The surface this binder covers on a gammaproteobacterial adenylate cyclase has two parts: an exposed patch rich in aromatic side chains, and a pocket of strands lined with charged and hydrophobic residues. The 67-residue minibinder lays two helices against the patch and runs its tail into the pocket. Nothing here was measured: all structures and effects on binding are computational predictions.

Target: MHEHFRGKYEVELKFRIQDISAFRENLFSHHPESFVFENKENDIYYDSAEKALGRQNISMLLRRMAPSGIKLWIVKGPRTGRCEAVNIESCDMTDSMLKTLGFLPIFEVNKTRSIYFLDRFHITLDYIESLGHFVEISCMTEEEAELDILGEHCQDCALRLGLQMSNIETRSYRQLLGY

Starting binder: MKSLKEQMLEQNEQAFEEFFKFLKEAKKRGVSKETLEEFRDFFRQYQNDFFREFMKLTGEFFLIPSD

Co-folded model of the target and the binder:
């Protein structure tokens, strides 16, 4: 497994951005590895009717990406930063199995995302029609104990890329969209 | 000598740089918004084809679970 995809924990900083084109030009001056360009991501979140996962600080979703065709089953939580994913072959079959287990689709998030790698960091350029543009800086680790120091490293990376901490957004897209 | 993986990644970086230089120049020359979007659509498809082949060759899977 590629180093960028290794780990059970993720540190993530989200920034609101007004001029995505200027940010992209600055990012490219650092010669990042380009990975995914402007894929549409459809995320469907699942929970029980009683919201049992949410009460335990767990999020479960299926992500499908186009035109790449990448499909993921993602589980986040219950501990802060805990995040696991696996490639799946069929979102439709997985959806059917989740429904059999008593889970229901509770909301969805749609975004356009580009993904770049710079050193160990993942840089995503996101657009959500009702919210606008965002940049996320993240990295993964196997060690929960590293989350605090990796958070500092993500801040340093963001500052190096010209992002301002005053534009940080602490809410998830789910929260921003009212779910 | 560079590996095939390294050569593919370098080609992709060059393609990105040249594409965005091209878009910037096209915009300066007054190319319409609709035509600029057609150029982006072409590049988007090219990039996704590149990553599909890259993953086949390397056996790598894409597992970025970021929000």

Each mutant is compared with the template, the best design up to that point.

F62I, in the binder's tail, scores far above the starting design. The phenylalanine lies among target F5, F35, V36, M65, I70 and I115. Isoleucine keeps F5, F35, I70 and the backbone hydrogen bond to N87, while binder N12 and Q47 gain hydrogen bonds elsewhere. The branched side chain may let the binder settle differently, though its own contacts do not explain the gain. This becomes the template.

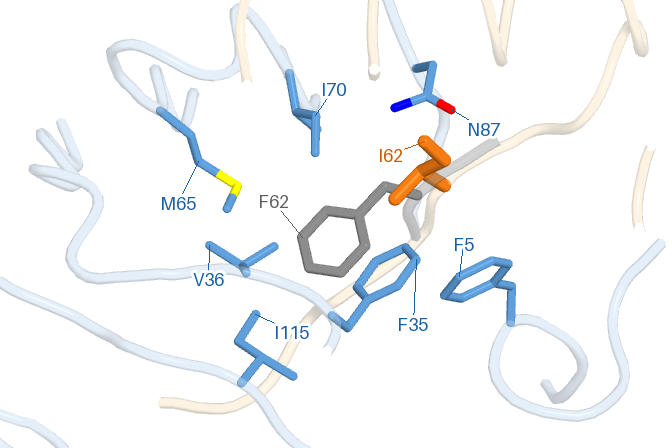
F62I among target F5, F35, M65 and I70, with the old side chain gray, the new one orange and target residues blue. Dashes in these pictures mark polar contacts in a single prediction; the text counts only contacts that most of the models share.

E13K/F20A/F51Y ranks far lower, and no reliable complex is predicted. In the template, binder E13 hydrogen-bonds to the backbone of target S34, F20 rests on F28 and F37, and F51 covers F35, V36, S68 and I70. Stripping one ring and adding a hydroxyl to the other could weaken both helices' hold, but the charge reversal may also contribute.

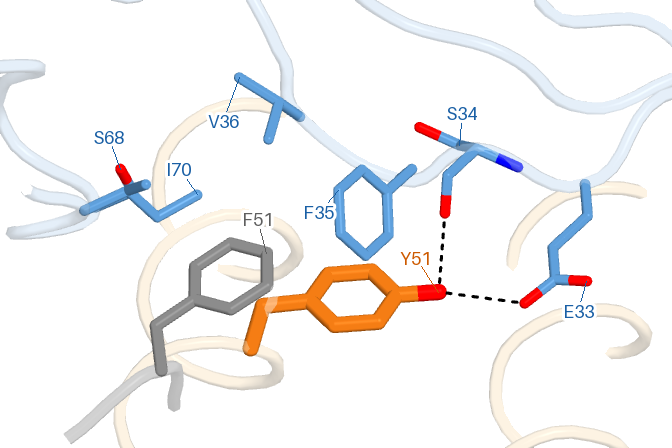
F51Y beside target F35, V36, S68 and I70.

E6K is predicted to be deleterious. Neither side chain at this first-helix position makes a lasting contact with the target, so the interface offers no explanation.

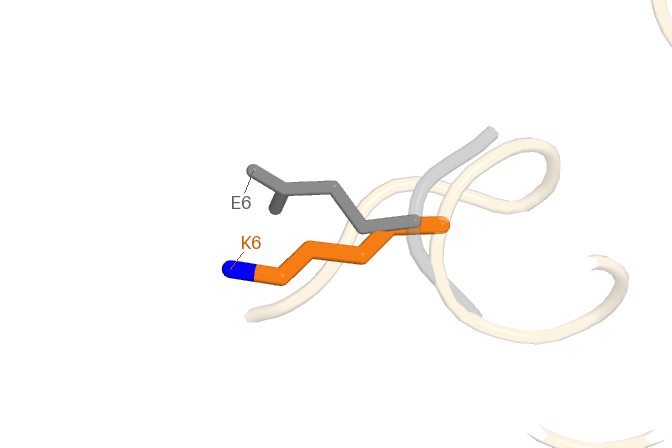
E6K, with no target residue near enough to draw.

F16V/L63T/S66H scores below the template. In the first helix, valine keeps target S34 and F37 but gives up F35 and V36. In the tail, threonine adds a hydrogen bond to the backbone of target F5, and histidine reaches H122 and M140. Binder F20 and R40 also lose touch with target F37, so a looser hold on the patch may outweigh the tail's gains.

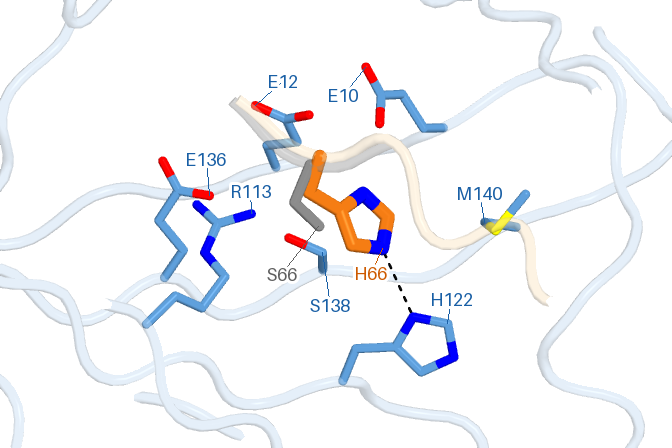
S66H near target E10, H122, S138 and M140.

With F61K/I64L/S66H, the predicted effect is positive. Position 61 only grazes the target before and after. Leucine keeps target F35 and I115 and adds F5 and M65. Histidine preserves serine's hydrogen bonds to target E10 and S138, adds one to H122, and lies against M140. Filling the pocket while keeping its polar partners satisfied plausibly helps, although no swap is isolated. All three enter the template.

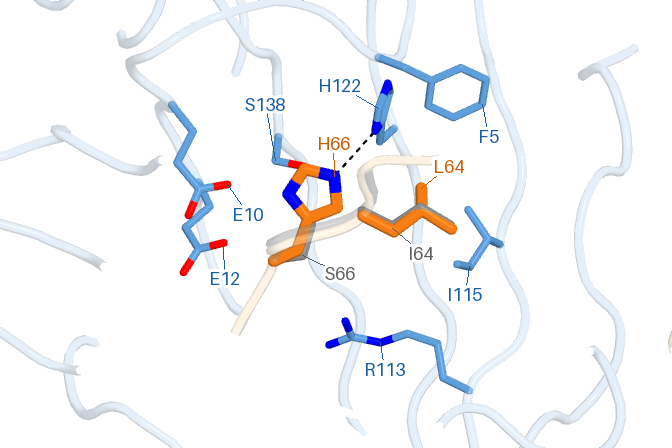
S66H and I64L with target F5, E10, I115, H122 and S138.

E13A/F16V/L63T ranks higher. Alanine sits against target E33 and S34, which the glutamate only brushes, and removes a negative charge near E33. Valine touches target F28 and F37 in place of phenylalanine's stretch from S34 to F37, and threonine again bonds to the F5 backbone. F16V and L63T also belong to the earlier, lower-ranking triple, so their value may depend on the swaps around them. This mutant is the new template.

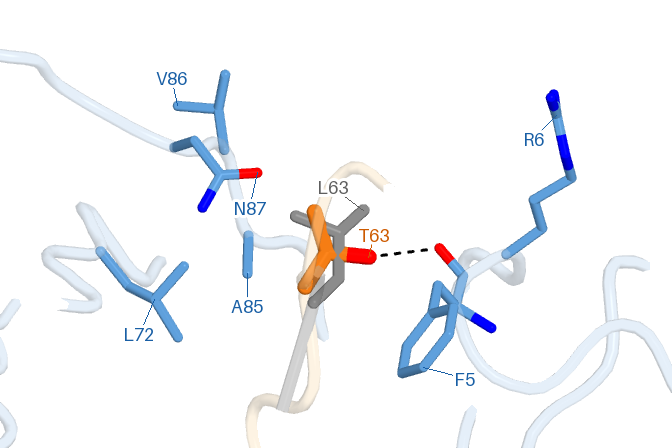
L63T near target F5, L72, A85 and V86.

L9Y/E17R/R52M is predicted to be deleterious. Tyrosine keeps leucine's contacts with target E33, F35 and F117 and adds M1, but the backbone hydrogen bond to S34 disappears. Position 17 stays on target F28, and methionine gains S68 and I70. The bulkier residue 9 may disturb how the first helix seats, at a cost the added contacts do not repay.

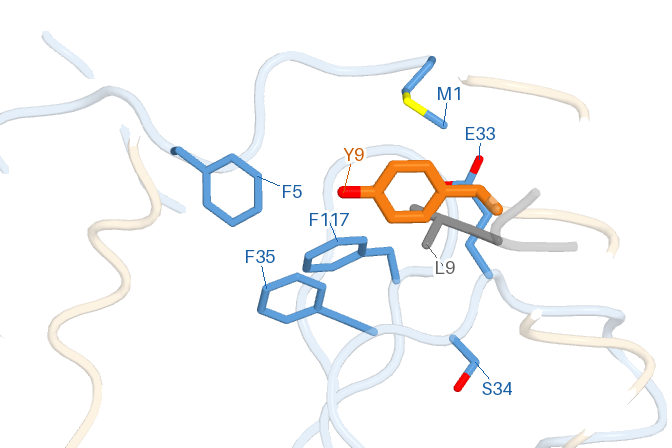
L9Y beside target M1, E33, S34, F35 and F117.

For E6F/L9Y/N48A, the predicted effect is strongly negative. Tyrosine now touches only target M1 and F35, again without the S34 bond. Phenylalanine stays on target M1 but loses glutamate's hydrogen bond to its backbone, while alanine in the second helix keeps P67 and adds S68. The lost hydrogen bonds again suggest a poorly seated first helix.

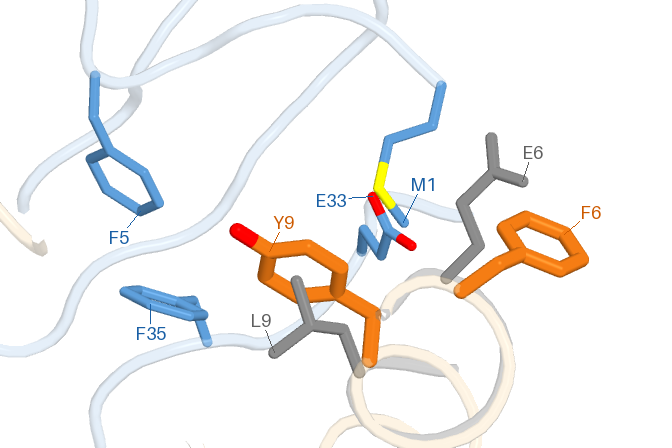
L9Y and E6F near target M1, F5, E33 and F35, with the old binder laid onto the new pose.

K61Y ranks far lower. Both side chains merely skim target F5 and N87, so local contacts do not account for the drop. Farther away, binder L9 loses target E33, and binder K5 shifts from target M1 to E3 and F5. Even a peripheral tail residue may influence how the rest of the binder sits.

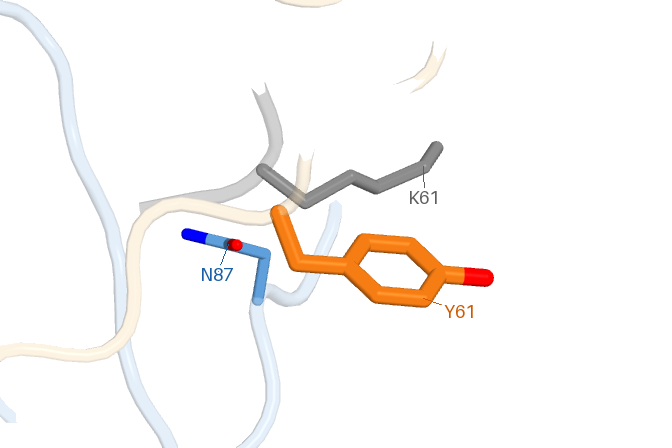
K61Y next to target N87.

S3D/L9I/F20I scores far below the template. Position 3 has little contact either way, and I20 keeps target F37 while trading R24 for F28. The largest change is at position 9, where isoleucine touches only target M1, abandoning E33, F35, F117 and the S34 bond. Branching close to the backbone may fit this site poorly, though the other swaps could share the cost.

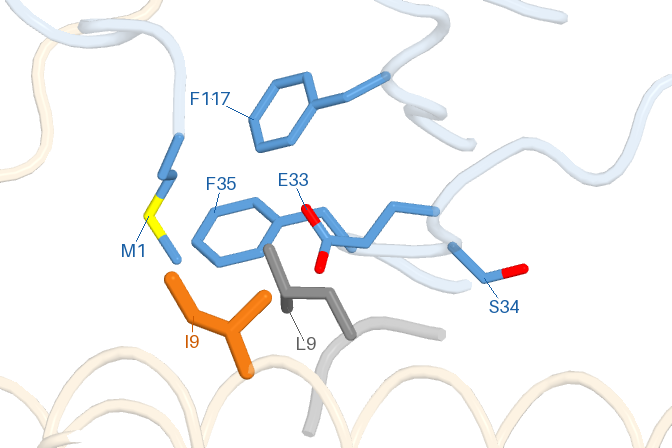
L9I with target M1, E33, S34, F35 and F117.

I62Y is predicted to be beneficial. Tyrosine keeps target F35, I70 and the N87 backbone bond, releases F5, and gains M65, L72 and I115. It seems to fill this hydrophobic site more fully. Ring size cannot be the whole story, since phenylalanine ranks far below isoleucine in the starting design; the hydroxyl or the remodelled neighboring residues may matter. Y62 joins the template.

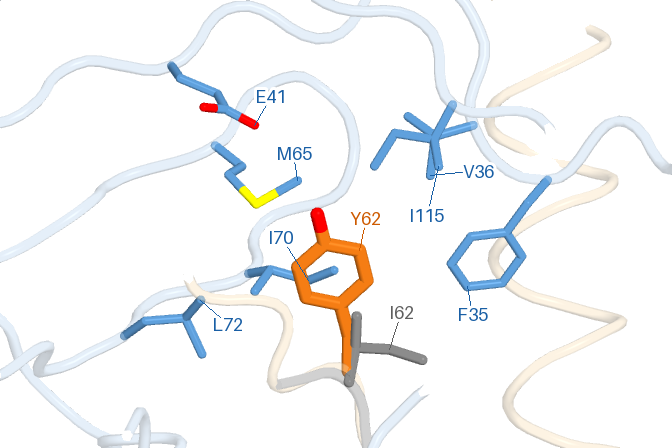
I62Y among target F35, M65, I70, L72 and I115.

F43V/P65D/H66Y ranks far lower and yields no trustworthy model of the complex. In the template, binder F43 rests on target F37, P65 on C83 and M140, and H66 bonds to E10 and H122. A charge at the hydrophobic proline site, a larger ring in the pocket, or a smaller side chain against the patch could each be responsible.

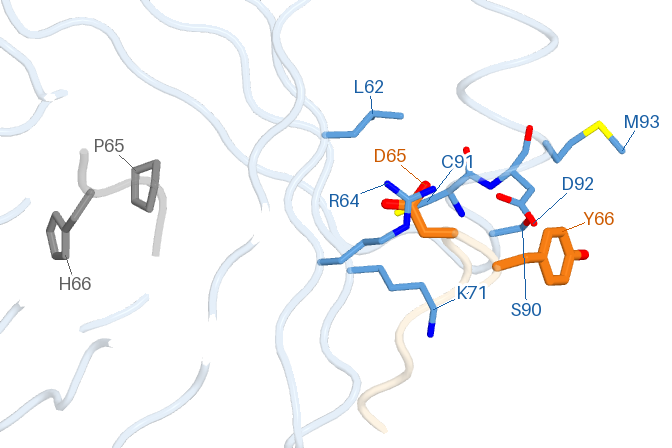
H66Y and P65D, with the mutant laid onto the earlier pose, near target L62, R64, K71 and D92.

F20Y/R52F/P65A is predicted to be roughly neutral. Tyrosine keeps target R24 and F37, adds F28 and hydrogen-bonds to E38, while F52 loses arginine's bond to the P67 backbone. Alanine retains the backbone bond to target K76 and exchanges C83 and M140 for I74. Gains and losses may cancel, and the template stays unchanged.

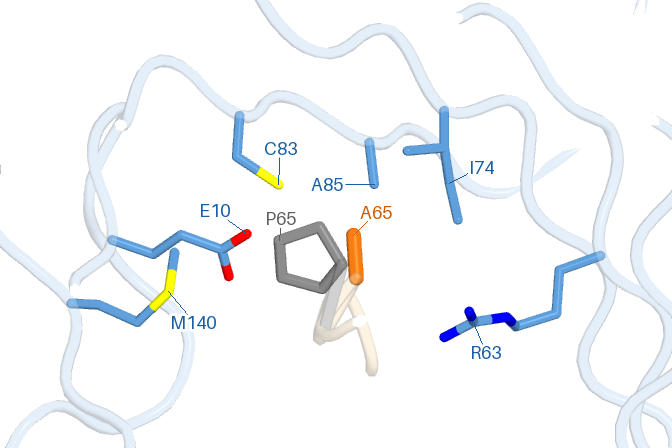
P65A near target I74, C83, A85 and M140.

The predicted effect of E10D/L64I/D67N is strongly negative. Binder residue 10 remains a negative charge near target E33, and I64 loses I115. The terminal aspartate forms a salt bridge with target K14, contacts S172 and Y173, and makes backbone bonds to E12, R63, K111 and R113. Asparagine retains only the bonds to K111 and R113. The charge probably helps anchor the tail despite nearby target E12 and E136, although this swap is not tested alone.

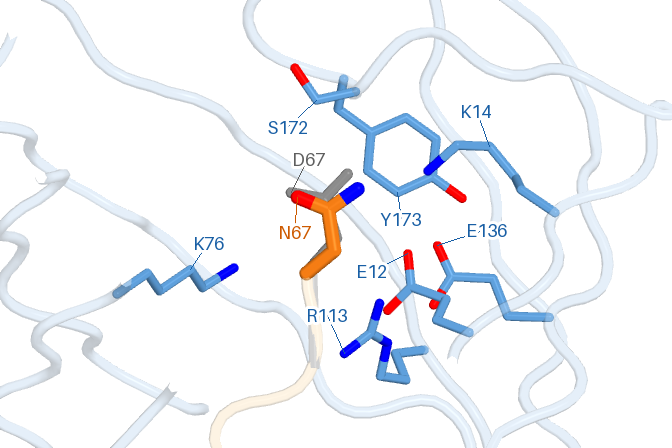
D67N with target E12, K14, R113, S172 and Y173.

E6K/V16F/F51W scores far below the template. Lysine loses glutamate's hold on target M1, and F16 adds S34 and Y116. Tryptophan hydrogen-bonds to the backbone of target F35 but leaves V36, S68 and I70. Binder L9 also loses target S34, F35 and F117, suggesting that the larger rings displace the helices. E6K, already unfavorable alone, may contribute.

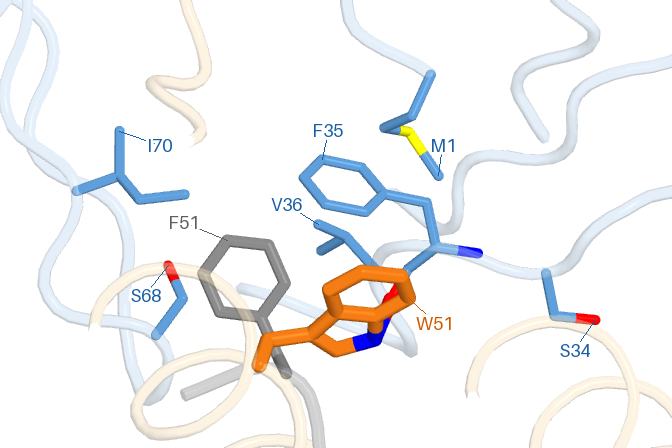
F51W beside target F35, V36, S68 and I70.

The best design overall is the template reached with I62Y. It carries E13A/F16V/F61K/F62Y/L63T/I64L/S66H and ranks far above the start, with a confidently predicted interface.

Final binder: MKSLKEQMLEQNAQAVEEFFKFLKEAKKRGVSKETLEEFRDFFRQYQNDFFREFMKLTGEKYTLPHD

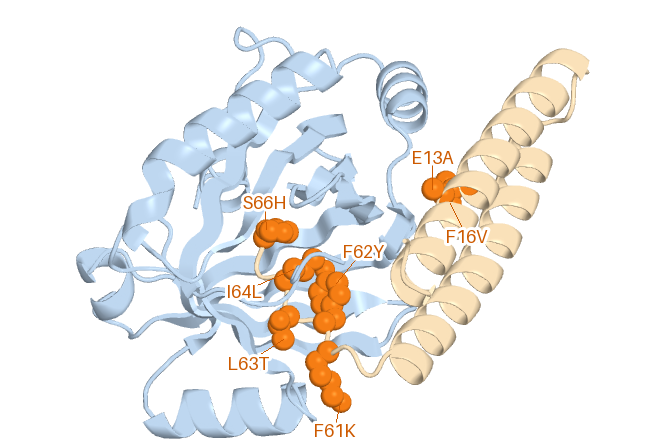
The final complex, with the target pale blue, the binder pale orange and side chains that differ from the start as orange spheres.

On the exposed patch, the predictions favor closely fitting hydrophobic side chains: binder L9 against target F35 and F117, small residues at 13 and 16, and aromatic rings at 20, 43 and 51 around target F37 and F35. In the tail, they favor tyrosine at 62 and leucine at 64 for the hydrophobic site, threonine at 63, proline or possibly alanine at 65, histidine at 66 by target E10 and H122, and a terminal aspartate facing target K14.

The single swaps argue against lysine at binder position 6 and tyrosine at 61, even though neither makes much contact. With less certainty, because the evidence comes from combined swaps, the predictions also disfavor replacing L9, enlarging F51 or H66, putting a charge at 65, and neutralizing D67.